# A nanobody against a bacterial helix-turn-helix protein

A tyrosine, the only aromatic residue in the site we examined, sat on a helix beside a stretch of strand. It belonged to our target, a bacterial helix-turn-helix domain-containing protein.

Here is the target: MEPITMRVPEACRYVGISRSTLYVLIADGEIEIVKLGSSTLVLTDSLRKLIDRRREPTSDHAAKRDASVN

And here is the starting nanobody: EVQLLESGGGEVQPGGSLRLSCAASGFTFSKYIMSWYRQAPGKQREWVSTILTETGTFYAESVKGRFTISRDNAKNTLYLQMSSLRAEDTAVYYCARGGEYPYESRRDGRRVWGQGTLVTVKP

In silico complex, binder last:
């Protein structure tokens, strides 16, 4: 059971990336945040979506039928 | 056409200060997350600082406490106030337009770069 949002240090630990990498991803709009007062909270689902987008597709050997994914 | 034009670079002594500016045009400046990056000779471009569309600033650990990012949405201008400069800060500094956040969820993260302005901190 995971929180809906995380603070920046927790988000970094959750994904296994540095603070600077996380801020670059935020700056590029790849990770969604919510401002709650002065707090910056990272949406957990956006971190999951980021990882899903970056996973390798099925192997080229086994995925010939799926090679149309550009 | 989106354009970013940096200025304010130059030579400075260690411990000195500089203020960089980035004039933006061709887009709704206030809707975009803006950042500064830098590239030292022979190194990859590295993130320095980011400012959100509203309140919120973030800094690389190497510049925290010495650099201040700010923006003036009425003038479509991004700033970087640099203080306590050191030789390691010598680099070409680039203004970058990031995502239209929080209302734009483009995945590709296509940054737009300025031409860069050179900052040289003499030994």
């Amino acid at each position: 059971m995971e929180p809906i949002t995380m603070r920046v240090p927790e988000a970094c630990r959750y994904v296994g990336i540095s603070r600077s990498t996380l801020y670059v991803l935020i700056a590029d709009g790849e990770i969604e945040i919510v401002k709650l007062g002065s707090s910056t909270l990272v949406l957990t689902d956006s971190l999951r979506k980021l990882i899903d987008r970056r996973r390798e597709p099925t192997s080229d050997h086994a995925a010939k039928r799926d090679a149309s994914v550009n | 056409e989106v354009q970013l034009l940096e200025s304010g670079g130059g030579e400075v002594q260690p411990g000195g200060s500089l203020r960089l500016s980035c004039a933006a045009s061709g887009f709704t400046f206030s809707k975009y997350i803006m950042s500064w990056y830098r590239q030292a000779p022979g190194k990859q471009r590295e993130w320095v600082s980011t400012i959100l569309t509203e309140t919120g600033t973030f800094y690389a650990e190497s510049v925290k406490g010495r650099f201040t990012i700010s923006r003036d949405n009425a003038k479509n201008t991004l700033y970087l106030q640099m203080s306590s400069l050191r030789a390691e800060d010598t680099a070409v500094y680039y203004c970058a337009r990031g995502g239209e956040y929080p209302y734009e969820s483009r995945r590709d993260g296509r940054r737009v770069w300025g031409q860069g302005t050179l900052v040289t901190v003499k030994p």

Every effect I describe came from a model's assessment of a predicted interface, so structures and outcomes alike were computed, not measured. Numbering runs sequentially along each chain, without an antibody scheme.

That tyrosine was target Tyr23. At the start, binder Trp47 in the framework and Phe58 in CDR2 both lay against it, while CDR3 met target Ala27 and Asp28 at the end of the helix. Each mutant was made from, and compared with, the best design so far, which I call the baseline.

## Arg111 to Ser

Binder Arg111, in CDR3, rested against target Asp28 and formed a salt bridge with it. With serine there, predicted binding was reduced. Ser111 made no lasting contact, probably because a short, neutral side chain could neither reach the carboxylate nor complement its charge.

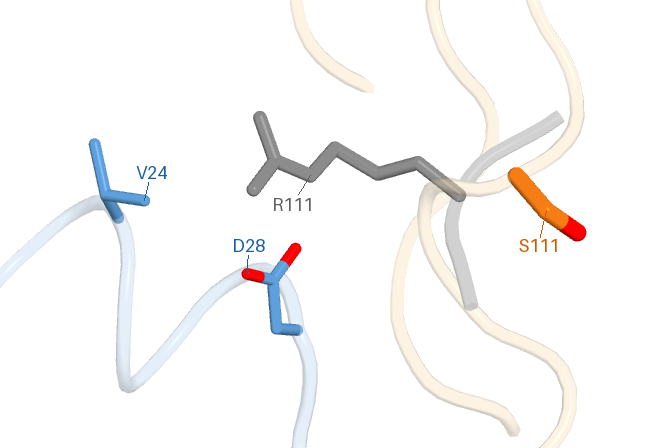
Binder Arg111 to Ser, with the old side chain gray, the new one orange, and target Val24 and Asp28 blue. In every panel, a dashed line is a polar contact in that particular model; the text follows the consensus of the predictions, so the two can differ.

## Gly98 to Ile

Also in CDR3, binder Gly98 only grazed target Ala27 and Asp28. The isoleucine mutant was expected to be a much weaker binder. It could not be placed reliably, which suggested that a branched side chain did not fit there.

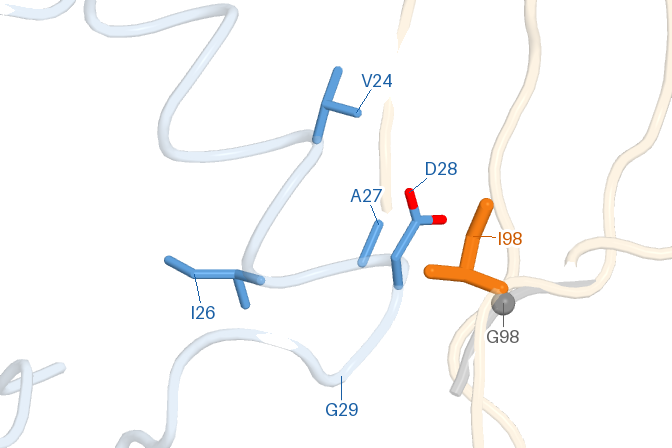
Gly98 to Ile, overlaid on the earlier pose near target Val24, Ala27 and Asp28.

## Ser35 to Leu

In CDR1, binder Ser35 lightly touched target Ala27. Leucine sharply reduced predicted binding. No dependable pose emerged, perhaps because the larger side chain crowded the helix.

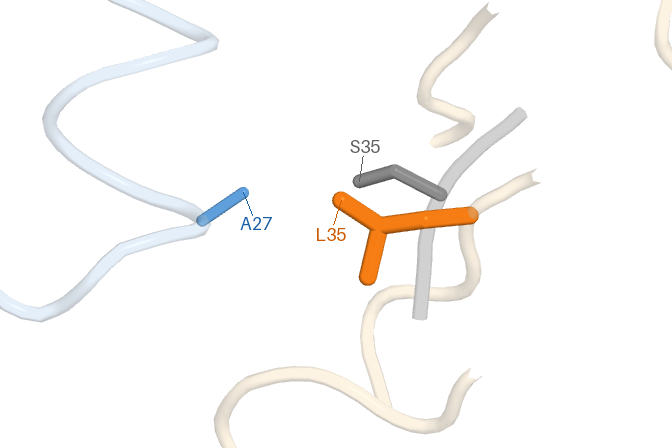
Ser35 to Leu beside target Ala27.

## Gly99 to Ala

Binder Gly99, in CDR3, shared a backbone hydrogen bond with target Ala27. Alanine improved predicted binding, and this mutant became the baseline. In a shifted pose, Ala99 kept that bond and also met target Asp28, while binder Leu52 reached target Lys35. The methyl group may have filled a small gap or steadied the loop.

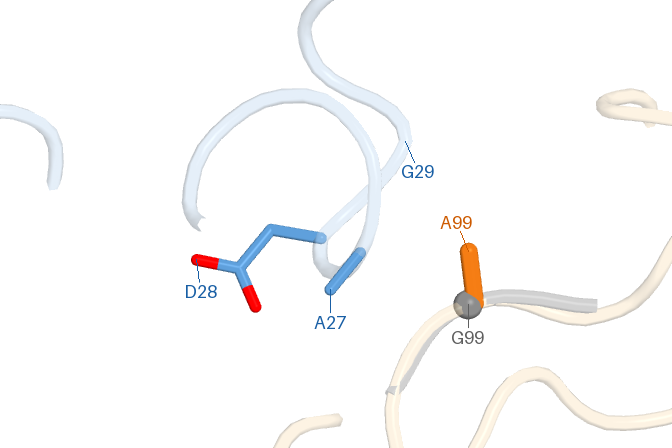
Gly99 to Ala near target Ala27, Asp28 and Gly29, with the old binder overlaid on the new pose.

## Phe58 to Met

The ring of binder Phe58 lay against target Tyr23 and Thr40. Methionine gave a weaker predicted binder. The pose moved, and Met58 touched target Arg19 and Tyr23. Binder Tyr101 gained contacts with target Ile33 and Lys35, but binder Ala99 lost target Asp28. A flexible chain seemed a poor replacement for a flat ring.

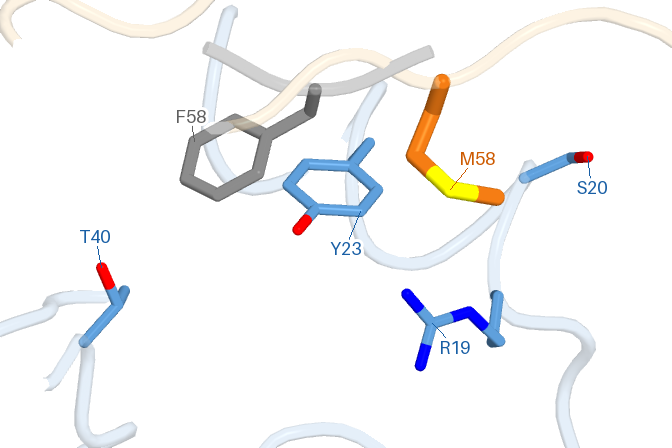
Phe58 to Met among target Arg19, Ser20, Tyr23 and Thr40.

## Gly98 to Lys

Binder Gly98 now brushed only target Ala27. With lysine, predicted binding was greatly reduced. The complex had no reliable arrangement, so any attraction to nearby target Asp28 apparently could not make up for the added bulk.

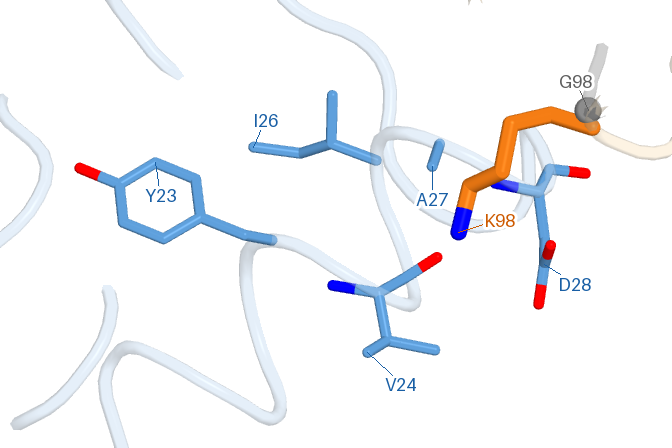
Gly98 to Lys, overlaid on the earlier pose near target Tyr23, Ala27 and Asp28.

## Gly98 to Ile alongside Ala99

Isoleucine again replaced binder Gly98 at the edge of target Ala27, this time with alanine next door. Predicted binding fell steeply, and the pose was again uncertain. The position probably needed glycine's small size or its backbone freedom.

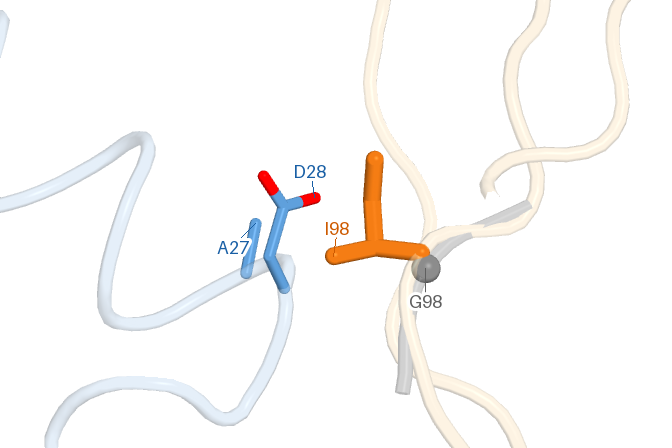
Gly98 to Ile, overlaid on the earlier pose near target Ala27 and Asp28.

## Arg107 to Gln

Binder Arg107, in CDR3, donated a hydrogen bond to the backbone of target Gly29. Glutamine left predicted binding essentially unchanged, and the baseline kept arginine. Gln107 had no steady partner, but binder Tyr103 gained a hydrogen bond to the backbone of target Ile33, possibly offsetting the loss.

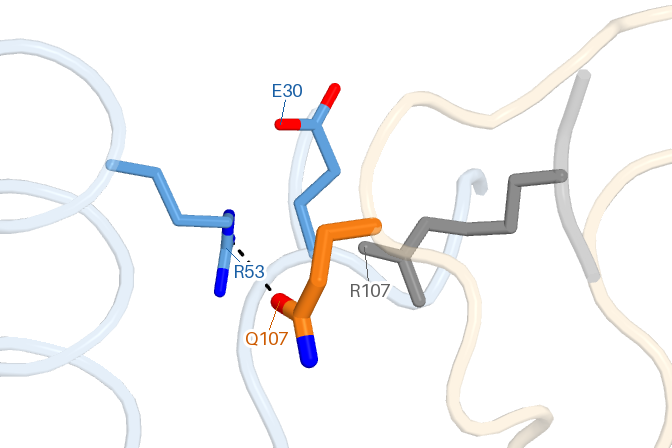
Arg107 to Gln near target Glu30 and Arg53, with the old binder overlaid on the new pose.

## Asp108 to Arg

Its CDR3 neighbor, Asp108, had no persistent contact with the target. The arginine mutant was expected to be a stronger binder and became the baseline. Arg108 lay against target Arg53 despite their like charges, and binder Gly109 gained a backbone hydrogen bond with target Asp28. That bond may have helped, but the contacts did not clearly explain the gain.

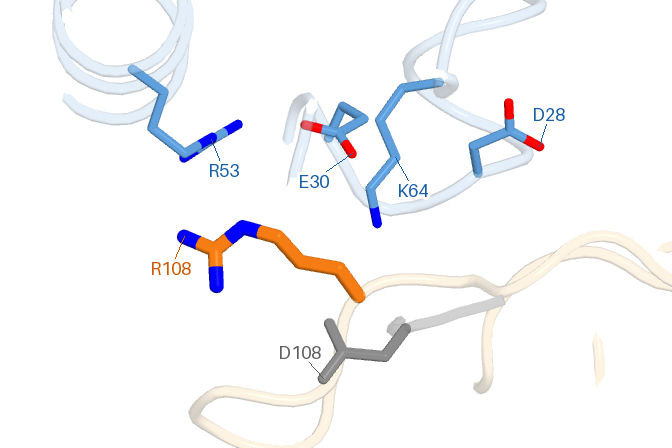
Asp108 to Arg near target Asp28, Glu30 and Arg53, with the old binder overlaid on the new pose.

## Arg111 to Tyr

Binder Arg111 still formed its salt bridge with target Asp28. Substituting tyrosine greatly reduced predicted binding. The ring settled against target Ala27 and Asp28 in an altered pose, suggesting that packing could not replace the charge pair.

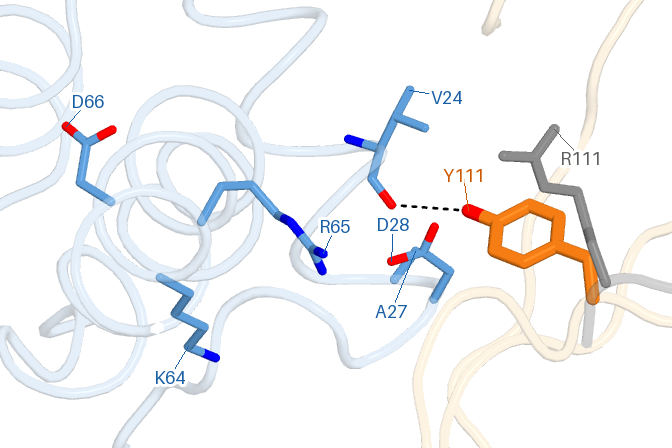
Arg111 to Tyr near target Val24, Ala27 and Asp28.

## Phe58 to Val

Back in CDR2, binder Phe58 spanned target Tyr23 and Thr40. Valine made for a far weaker predicted binder. Val58 reached only Tyr23, the pose shifted, and binder Tyr103 left target Gly29. As with methionine, the likely cause was the loss of a ring broad enough to cover both partners.

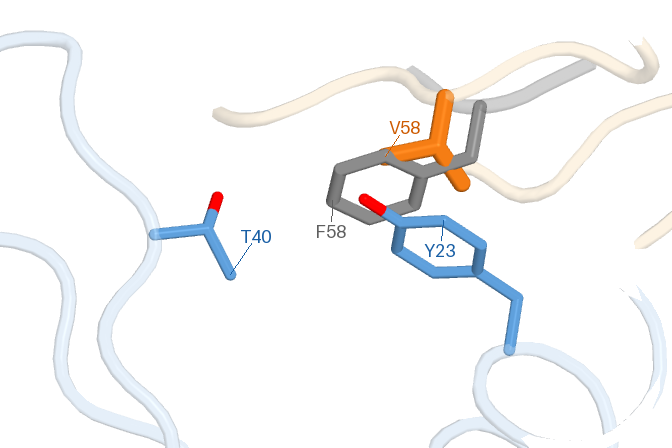
Phe58 to Val beside target Tyr23 and Thr40.

## Thr55 to Trp

Binder Thr55, in CDR2, made only glancing contact with target Lys35. With tryptophan, predicted binding improved, and the substitution joined the baseline. Trp55 lay across target Ile33, Val34 and Lys35. The pose moved, costing binder Leu52 its contact with Lys35 and binder Gly109 its hydrogen bond, but covering the strand with a large ring apparently outweighed both.

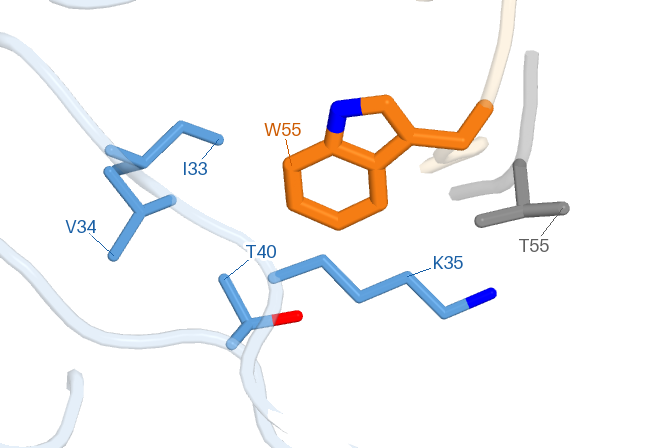
Thr55 to Trp with target Ile33, Val34, Lys35 and Thr40.

## Ser35 to Asp

Binder Ser35 remained just within reach of target Ala27. Aspartate was expected to weaken binding severely. No trustworthy pose was found, and I suspect that the tight space tolerated a carboxylate no better than it had leucine.

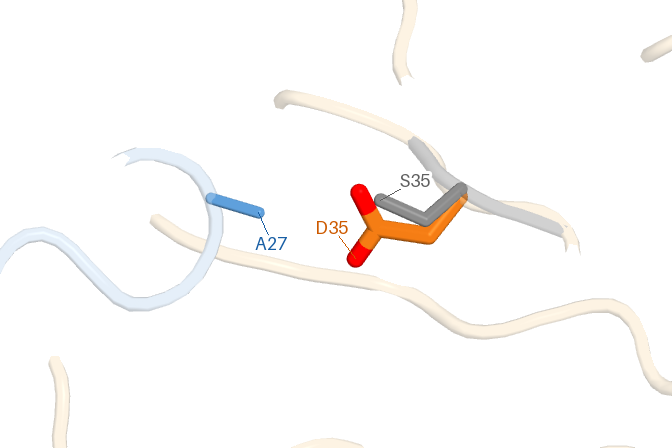
Ser35 to Asp, overlaid on the earlier pose beside target Ala27.

## Trp55 to Gly

Binder Trp55 covered the target strand from Ile33 to Lys35. Glycine reduced predicted binding. Gly55 held no contact, and as the pose shifted, binder Phe58 left target Ile33 and binder Tyr59 lost its backbone hydrogen bond to target Arg19. Binder Leu52 regained target Lys35, but that seemed too little to replace the ring.

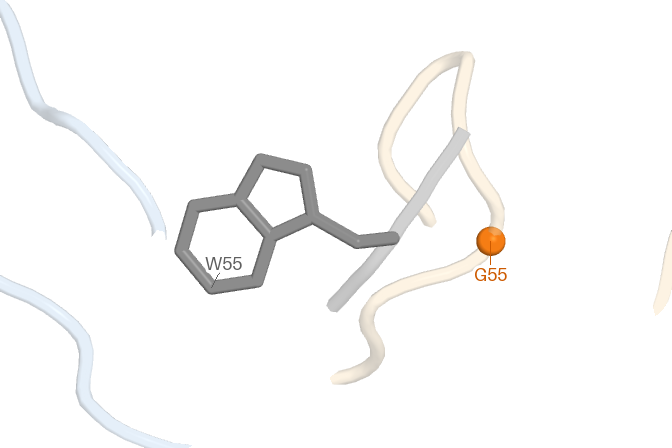
Trp55 to Gly, with the old binder overlaid on the new pose.

## Thr50 to Ser

Binder Thr50, in CDR2, skimmed target Tyr23 and Ala27. The serine mutant was expected to be a weaker binder. Ser50 grazed only Ala27, binder Trp55 lost target Ile33 and Val34, and binder Tyr59 lost its bond to target Arg19. Threonine's methyl group may have supported the surrounding loop.

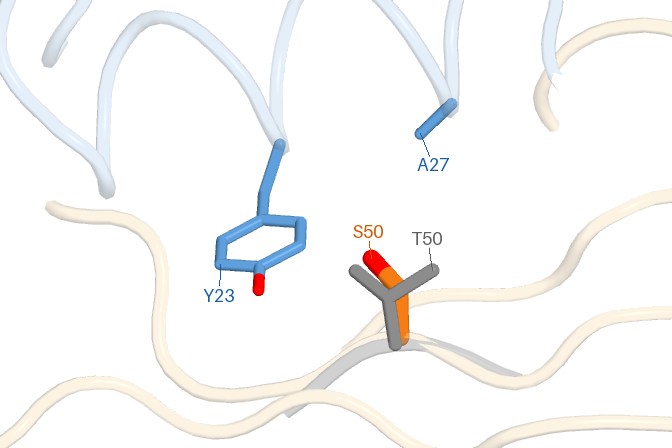
Thr50 to Ser near target Tyr23 and Ala27.

## Lys31 to Asp

Binder Lys31, in CDR1, had no regular partner on the target. After the charge was reversed with aspartate, predicted binding was about the same, and the baseline stood. Asp31 found no partner either, though binder Leu52 lost target Ile33. The position probably lay outside the interface.

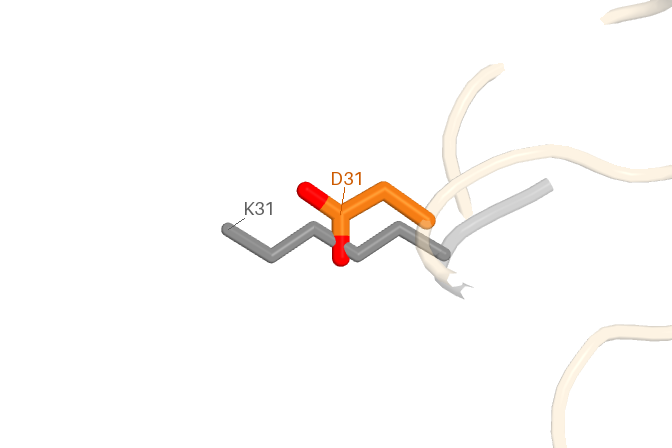
Lys31 to Asp on the binder.

## Ser35 to Arg

Arginine next replaced binder Ser35, at the fringe of target Ala27. Predicted binding was drastically reduced, with no credible pose. Hydrophobic, acidic and basic replacements had now fared alike, pointing to size as the likely problem.

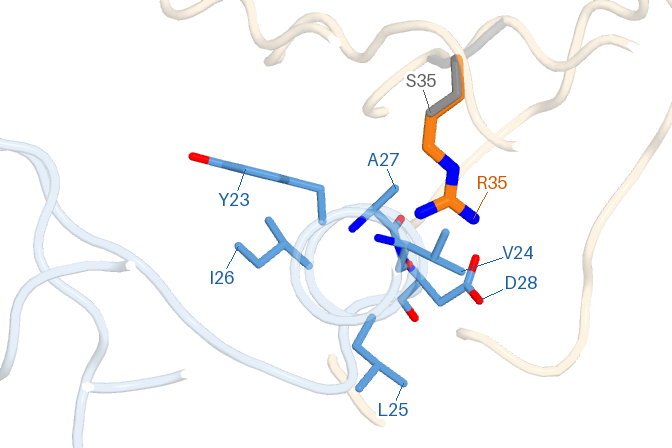
Ser35 to Arg, overlaid on the earlier pose beside target Tyr23 through Asp28.

## Arg111 to Glu

Glutamate took the place of binder Arg111, the salt-bridge partner of target Asp28. The result was a weaker predicted binder. Glu111 made no stable contact, although binder Glu61 and Arg110 picked up target Arg19 and Val24, respectively. The missing charge pair again seemed responsible, though it did not explain why tyrosine had cost more.

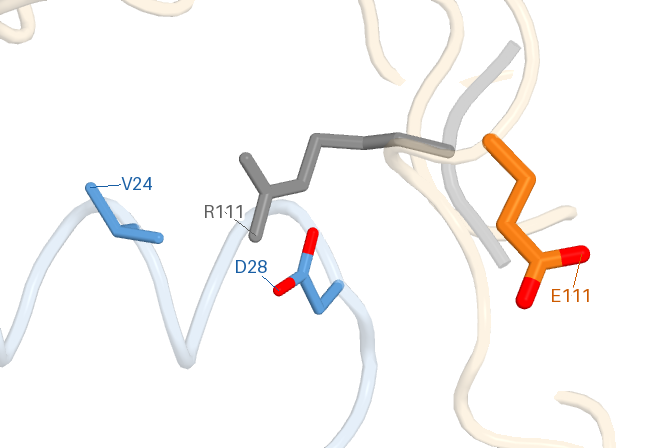
Arg111 to Glu near target Val24 and Asp28.

## Ala99 to Gly

Binder Ala99 bonded to the backbone of target Ala27 and leaned on Asp28. Restoring glycine greatly reduced predicted binding. The hydrogen bond survived while the Asp28 contact vanished, supporting the idea that the methyl group itself mattered.

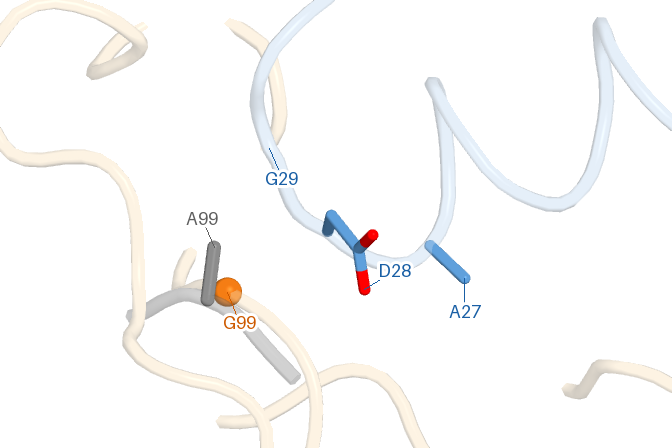
Ala99 to Gly near target Ala27, Asp28 and Gly29.

## Thr55 to Trp, Gly99 to Ala and Asp108 to Arg together

The best design carried these three substitutions: EVQLLESGGGEVQPGGSLRLSCAASGFTFSKYIMSWYRQAPGKQREWVSTILTEWGTFYAESVKGRFTISRDNAKNTLYLQMSSLRAEDTAVYYCARGAEYPYESRRRGRRVWGQGTLVTVKP

It was expected to be a much stronger binder than the starting nanobody, although confidence in its modelled interface was only moderate.

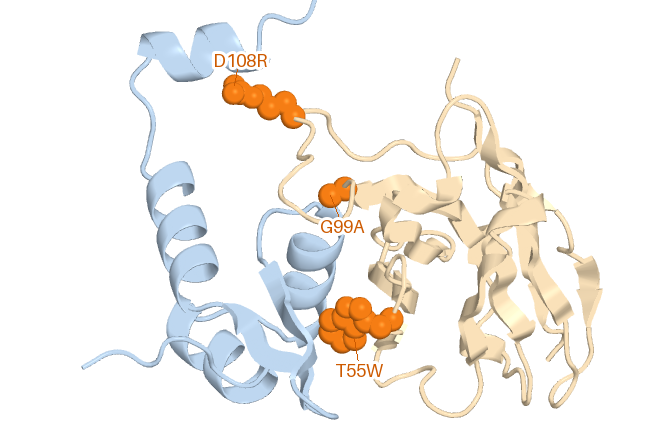
The final complex, with the target pale blue, the binder pale orange and the substituted side chains as orange spheres.

So what did this target want? The predictions favored aromatic cover: binder Phe58 over target Tyr23, Ile33 and Thr40, and binder Trp55 along the target strand from Ile33 to Lys35. Binder Trp47 also lay on the helix, and binder Glu61 and Arg106 paired with target Arg19 and Glu32, but those positions were never varied.

Around target Ala27 and Asp28, the predictions favored a close fit of small binder residues, namely Ser35, Thr50, Gly98 and Ala99, with Arg111 supplying the opposite charge to Asp28. Arginine was also preferred to aspartate at binder position 108, though it had no steady contact in the final complex.

The changes to avoid, by these predictions, were enlarging binder Ser35 or Gly98, trimming a methyl group from Thr50 or Ala99, removing the ring of Trp55 or Phe58, and giving up the positive charge of Arg111.